A phenylalanine, flanked by a histidine and a leucine in a long loop, is the most distinctive residue of this site on the invasion plasmid antigen from Enterobacteriaceae. A short target strand, available for backbone pairing, comes a little earlier in the chain. All structures here are computer models, and every effect on binding is predicted from them rather than measured.

Target sequence: MLPVNNPPLSTGNVSFYRTTSIDNVHNNYLSEWVEWTKNSISGENRETAFTRLQLCLENSETSLDLSCLGLRSLPRLPDNLDEINVSNNQLSMLPELPRALKELNASSNYLHFLNYQCRWNI

Starting design, a 70-residue minibinder: MRKSFFYYDPETGYFYIEGTSYNIEEILRFVELLNAHGINARFDPEERRLYVSYEVNGLKIHLSYEFEEV

Structure prediction before any mutation:
């Protein structure tokens, strides 16, 4: 049975739809992102990052800008991203990168080459 | 007593950047090493910043590292 997608009367700017496995994936992202946001420490703006992640997911955006937010870590990233900018944060490692990713800007962080999932060998 | 070091590990295939000490000769040799391996690298002495970009499996990666003068 195909799920019925009725626009809700919500005024909270967020609509929840009961559909197939895609909605289950979105709920898993949101659950992880809420937990990650709760673990914010002084100097991090994880609330702004959460808002951008949520909008990115809702609008099926392929580009995400999380730069200049003082972040010490990143949560799980949406799988459909082509580009991500995480520059000017305090990252020492990266999460698993989306498989479709075409461009990553991680400048001005504390990353070491060992922490990337991509290797520079041939 | 912490030393900065730049090296290539052939077993892992990774380049390493550790420490924040600044030695222009050492950084420039590292830039040459990176470019010799197809990694686009340059050092800006005014910013004291090493810029690195490379591509692996269709992914373009941009990094930079700031160093302190010692």

At the outset, binder strand 5 runs along target residues Lys102 to Ser108, while strands 2 and 4 reach the loop around the target's Phe113 and Trp120. Each trial mutates the best design so far, called the incumbent, and is compared with it.

## Trial 1: H62Y

The H62Y variant is predicted to be about as good a binder as the incumbent. On strand 5, His62 lies against the target's Glu103 and Asn105 and hydrogen-bonds to Glu103. Tyrosine gives up that bond but keeps the packing and the backbone pairing with target Leu104, Ala106 and Ser107. The starting design stays.

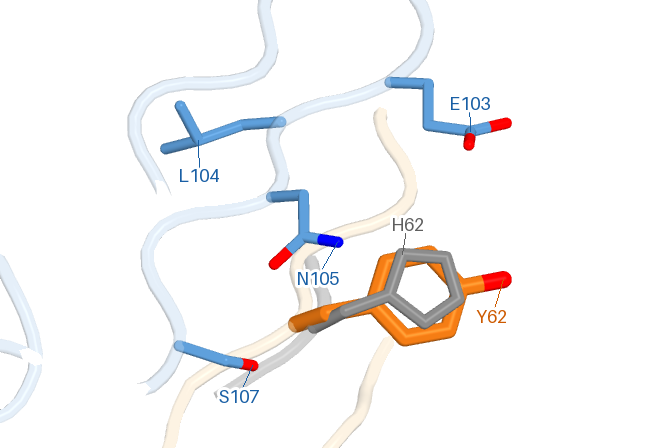
H62Y, with the old side chain in gray, the new one in orange, and target Glu103, Leu104, Asn105 and Ser107 in blue. The close-ups each come from a single predicted structure, whose polar contacts are dashed; the text counts only contacts that most of the models share.

## Trial 2: H62R

H62R is a probable wash for predicted binding. Arginine preserves the backbone pairing and the contact with target Asn105, but does not engage Glu103 despite its opposite charge. With histidine, tyrosine and arginine faring alike, this position seems to contribute mainly through its backbone. His62 remains.

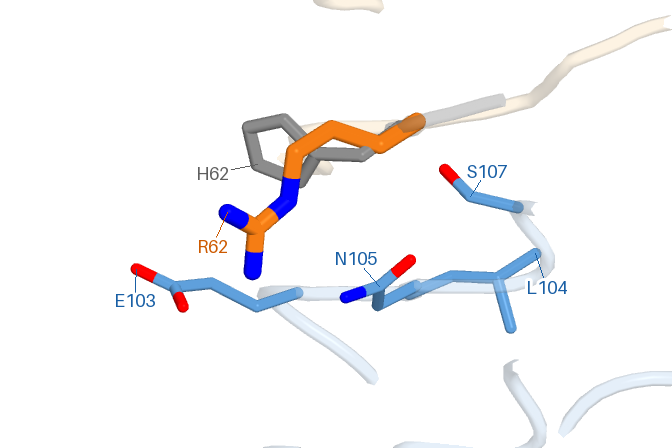
H62R beside target Glu103, Leu104, Asn105 and Ser107.

## Trial 3: N57D

Bearing N57D, the binder is expected to bind more strongly. Asn57, in a binder loop, has no lasting target contact, whereas aspartate grazes the target's Arg119. Elsewhere, binder Tyr54 meets target Tyr116, and binder Tyr65 meets target Leu114. Attraction between carboxylate and arginine may help, although their contact is light. N57D is carried forward.

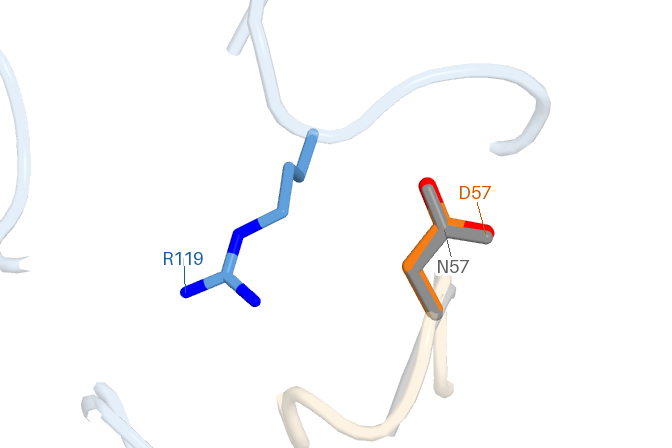
N57D with target Arg119.

## Trial 4: T20R/L33E/V52L

With T20R/L33E/V52L in place, the modelled binder plausibly binds better. Loop position 20 and helix position 33 hold no steady target contact before or after. On strand 4, Val52 rests against target Leu114 in the incumbent, while the longer leucine meets Phe113.

The binder repositions, bringing its Phe5 onto target His112 and its Phe6 and Tyr65 onto Phe113, and giving up contacts with target Leu114 and Asn115. The new aromatic packing may explain the gain, but no single mutation can be credited. All three are kept.

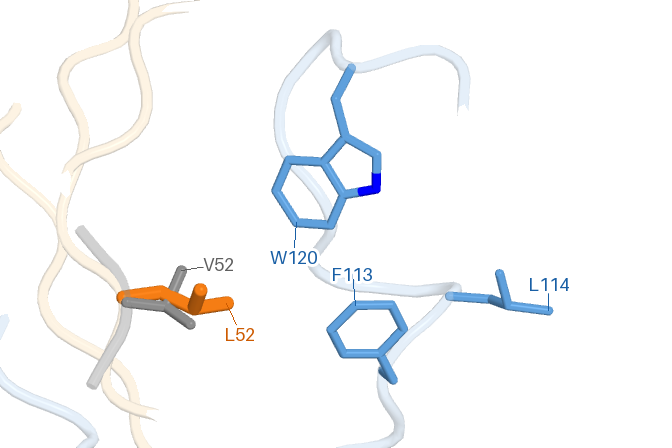
V52L with target Phe113, Leu114 and Trp120.

## Trial 5: L63S

In predicted binding, the L63S variant is impaired. Leu63 on strand 5 sits against the target's Ala106, whereas serine only skims Ala106 and Ser107. A small polar side chain probably leaves this nonpolar spot poorly covered. Leucine stays.

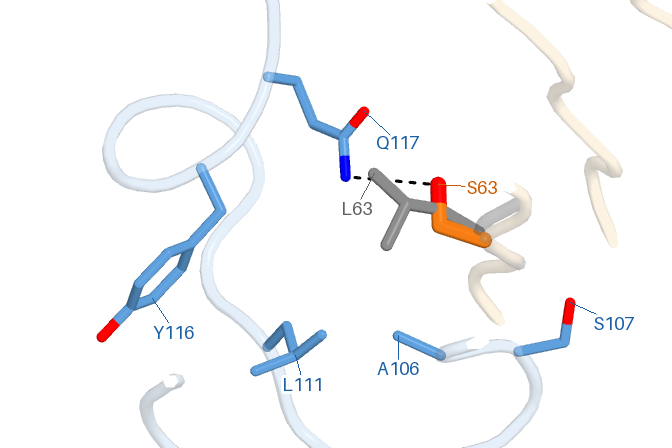
L63S among target Ala106, Ser107, Leu111, Tyr116 and Gln117.

## Trial 6: Y54L/K60F/Y65E

The Y54L/K60F/Y65E variant is predicted to be a far worse binder than the incumbent. On strand 4, Tyr54 brushes target Tyr116 and Trp120, while leucine meets Cys118 instead. On strand 5, Phe60 keeps the lysine's contacts, and Glu65 retains the tyrosine's contact with target Phe113 while adding hydrogen bonds to His112 and the Phe113 backbone.

As the binder moves, its Phe5 and Phe6 leave the target loop, and its Arg49 loses a hydrogen bond to target Ser108. The new bonds apparently cannot offset the losses, though the cost cannot be assigned to one mutation. The set is discarded.

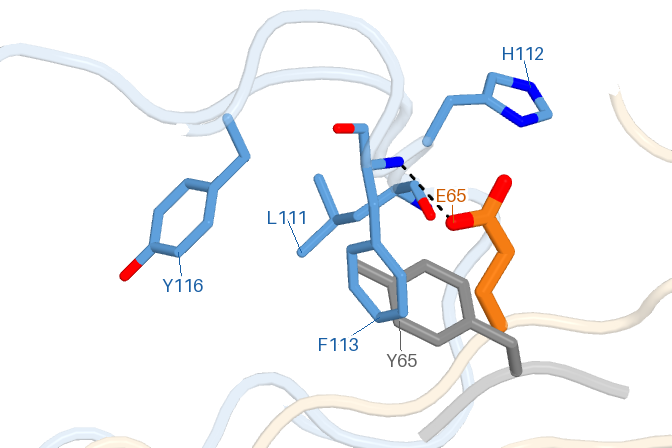
Y65E with target Leu111, His112, Phe113 and Tyr116.

## Trial 7: E18I/F30L/Y54V

For E18I/F30L/Y54V, the prediction is a probable impairment. In the incumbent, Glu18 on strand 2 hydrogen-bonds to the backbone of target Leu114, Phe30 on the helix leans on target Phe113, and Tyr54 lightly touches target Tyr116 and Trp120. None of the replacements keeps a steady contact, and the shifted binder also loses aromatic packing around target His112 and Phe113. The combined losses are a likely cause, and the incumbent stands.

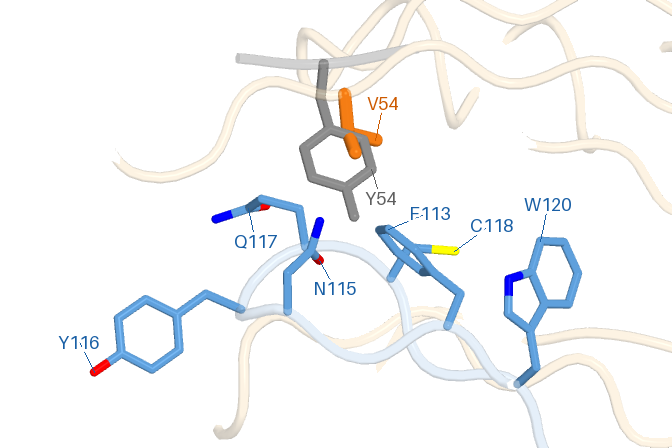
Y54V with target residues including Phe113, Tyr116, Cys118 and Trp120.

## Trial 8: R49M/L59F/E68D

Bearing R49M/L59F/E68D, the binder is computed to bind much less strongly. On strand 4, methionine loses the hydrogen bond from Arg49 to target Ser108. On strand 5, Phe59 keeps the leucine's contacts with target Leu101 and Lys102 but trades Glu103 for Leu104. Shortening loop residue Glu68 removes a faint contact with target Tyr110. The missing bond and the bulkier ring are both plausible causes, and none of these mutations is kept.

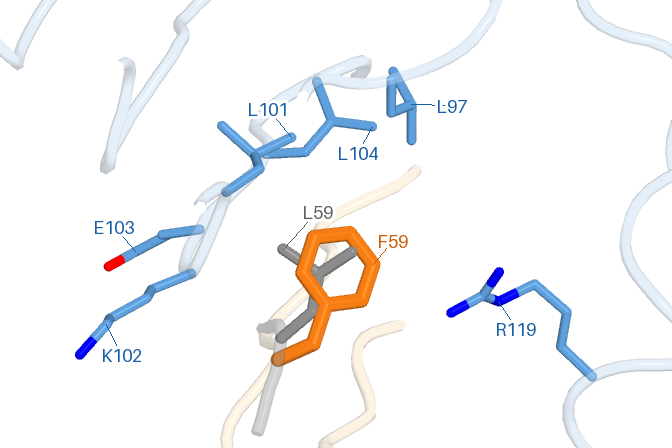
L59F among target Leu97, Leu101, Lys102, Glu103, Leu104 and Arg119.

## Trial 9: E18F

With E18F in place, the modelled binder plausibly binds about the same. The glutamate's hydrogen bond to the target's Leu114 backbone gives way to ring packing against Phe113. One interaction seems to compensate for the other, so even a large chemical change can be neutral. The incumbent is unchanged.

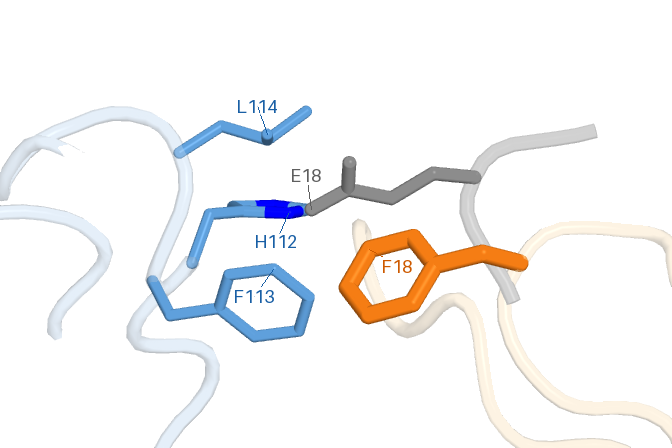
E18F beside target His112, Phe113 and Leu114.

## Trial 10: L52Y

Binding-wise, the L52Y variant is predicted to be impaired. Leu52 contacts the target's Phe113, while tyrosine reaches Cys118 and Trp120 instead, and binder Glu33 picks up target Ile122. These additions bring no net benefit, perhaps because a large, polar-tipped ring fits here less well than an aliphatic side chain. Leu52 stays.

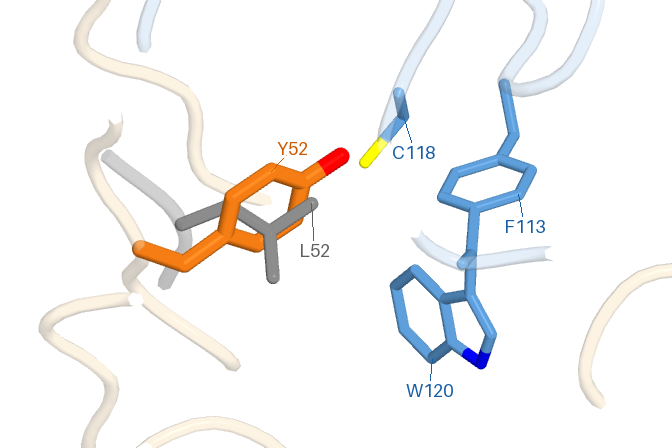
L52Y with target Phe113, Cys118 and Trp120.

## Trial 11: F5E

The F5E variant is predicted to be a better binder than the incumbent. Phe5 on strand 1 lies against target His112, whereas glutamate has no stable partner on the target. The binder settles differently, with its Phe6 and Tyr65 leaving target Phe113. Its Tyr14 now meets target Phe113 and Asn115, and its Phe15 pairs backbone to backbone with target Leu114.

The benefit thus appears indirect: giving up a side-chain contact may allow a pose with more extensive backbone pairing. F5E is carried forward.

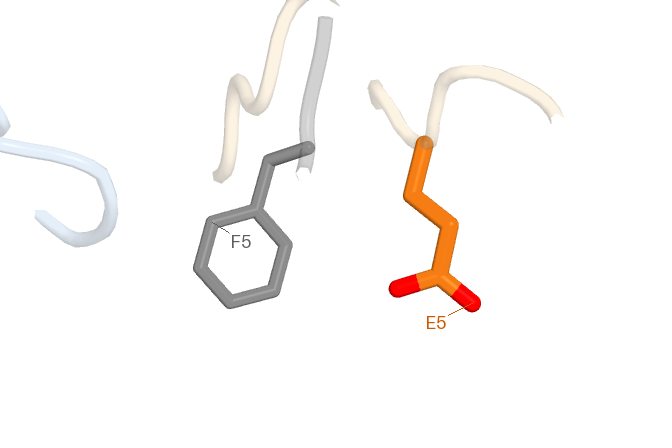
F5E, with the old binder laid onto the new pose and no target residue near enough to draw.

## Trial 12: L63Q

L63Q is a probable setback for predicted binding. Leu63 now touches both Ala106 and Leu114 of the target, while glutamine only grazes Ala106, Ser107 and Leu111. The pose changes, undoing the new contacts of binder Tyr14 and Phe15. Since serine also does worse, the position seems to need nonpolar character as well as size. Leu63 is retained.

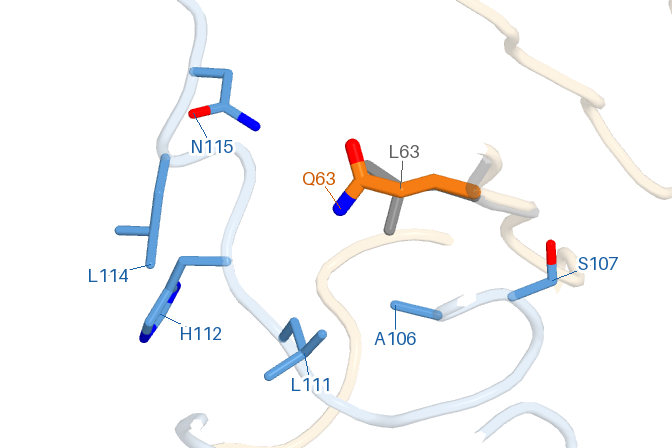
L63Q with target residues including Ala106, Ser107, Leu111 and Leu114.

## Trial 13: Y16V/V56W/L59K

Bearing Y16V/V56W/L59K, the binder is expected to bind far less strongly. On strand 2, valine loses the hold that Tyr16 has on target His112 and Phe113. On strand 4, Val56 lies along target Gln117, Cys118 and Arg119, whereas tryptophan meets Trp120. Lys59 keeps target Leu101 and adds Leu97, but loses Lys102, Glu103 and Arg119, possibly through repulsion from the basic residues.

The binder also shifts, breaking the backbone pairing between its Ile17 and target His112. Any of these changes could contribute, and the set is dropped.

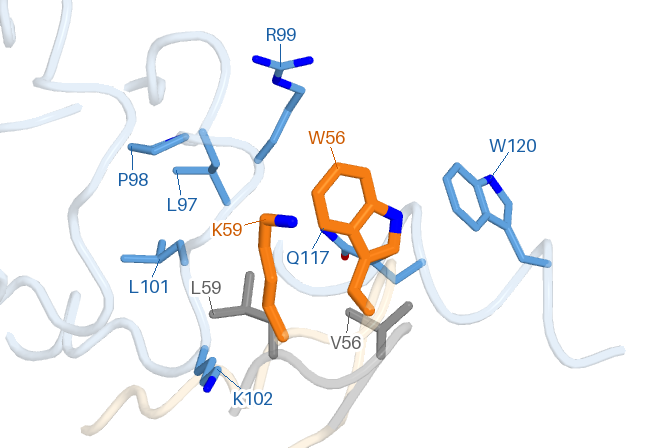
L59K and V56W with target residues including Leu97, Leu101, Lys102, Gln117 and Trp120.

## Trial 14: E18D

With E18D in place, the modelled binder plausibly binds better. In the current pose Glu18 rests against target His112, and aspartate does likewise with the same charge and a shorter reach. Binder Leu52 gains a contact with target Leu114, which may reflect a closer fit, but the contacts at position 18 do not explain the gain. E18D joins the incumbent.

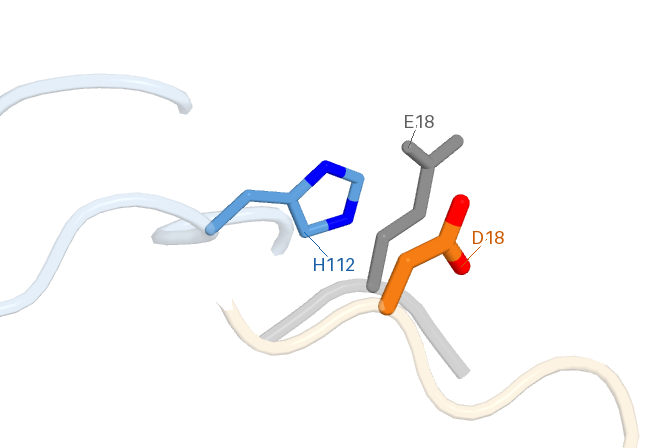
E18D beside target His112.

## Trial 15: H37N

In computed binding, the H37N variant is impaired. His37 on the binder helix lies against target Tyr116, and asparagine loses this contact. The binder moves toward contacts with target Tyr110 and Phe113, while its Phe15 no longer pairs with target Leu114. The histidine ring may therefore help to hold the pose, and it stays.

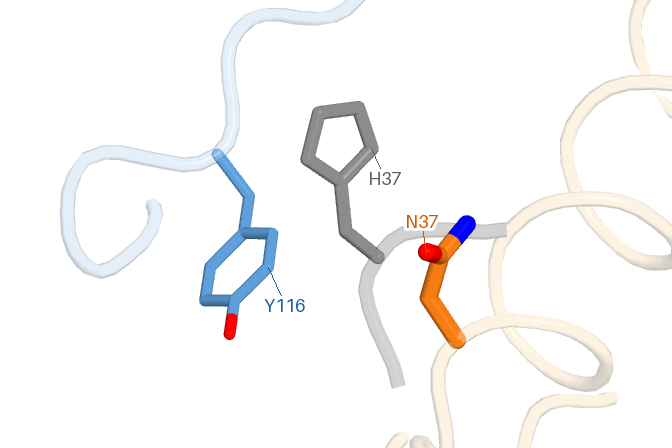
H37N with target Tyr116.

## Trial 16: G13Y/L59I/K60H

The G13Y/L59I/K60H variant is predicted to be a much worse binder than the incumbent. Gly13 on strand 2 skims target Leu114, Asn115 and Tyr116, but tyrosine finds no steady contact. Ile59 retains only target Leu101 among the leucine's partners. His60 preserves the backbone pairing with target Lys102 and Leu104 and adds a contact with Glu103.

In the altered pose, binder Phe15 and His37 leave target Tyr116, and binder Asp18 leaves target His112. Bulk at 13 or branching near the backbone at 59 could be responsible, but neither is tested alone. The incumbent holds.

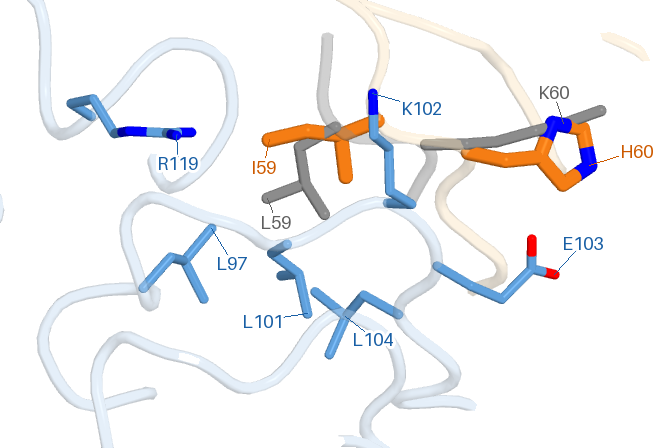
L59I and K60H among target Leu97, Leu101, Lys102, Glu103, Leu104 and Arg119.

## The best design

The overall best carries F5E/E18D/T20R/L33E/V52L/N57D. It is predicted to bind far better than the starting design, and its interface is modelled with confidence.

Final sequence: MRKSEFYYDPETGYFYIDGRSYNIEEILRFVEELNAHGINARFDPEERRLYLSYEVDGLKIHLSYEFEEV

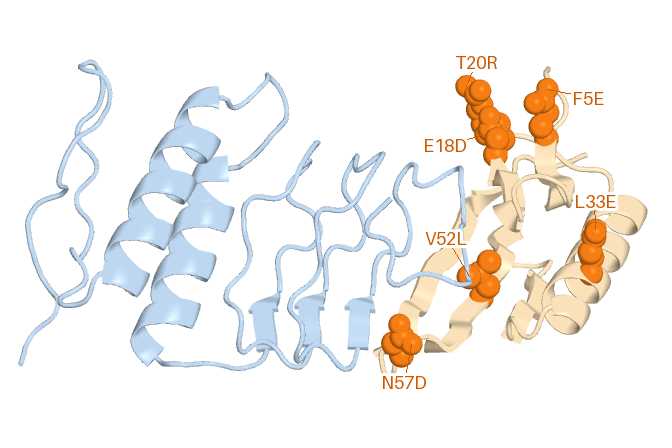
The final complex, with the target in pale blue, the binder in pale orange, and side chains that differ from the start as orange spheres.

## What this target wants

The predictions favor backbone pairing in two regions: binder strand 5 along target Lys102 to Ser108, and binder Phe15 and Ile17 against target Leu114 and His112. On strand 5, position 62 accepts histidine, tyrosine or arginine, while 63 favors nonpolar leucine. Elsewhere on the binder, they favor leucine over tyrosine at 52, a histidine at 37 against target Tyr116, aspartates at 18 and 57 near target His112 and Arg119, and glutamate over phenylalanine at 5.

Binder Tyr16, Arg49, Tyr54, Val56 and Leu59 also carry the interface and look worth preserving, although the evidence comes only from combined mutations. The predictions argue against polar residues at 63 and against changes that pull strand 2 out of its pairing or loosen the packing around the target's Leu114 and Tyr116.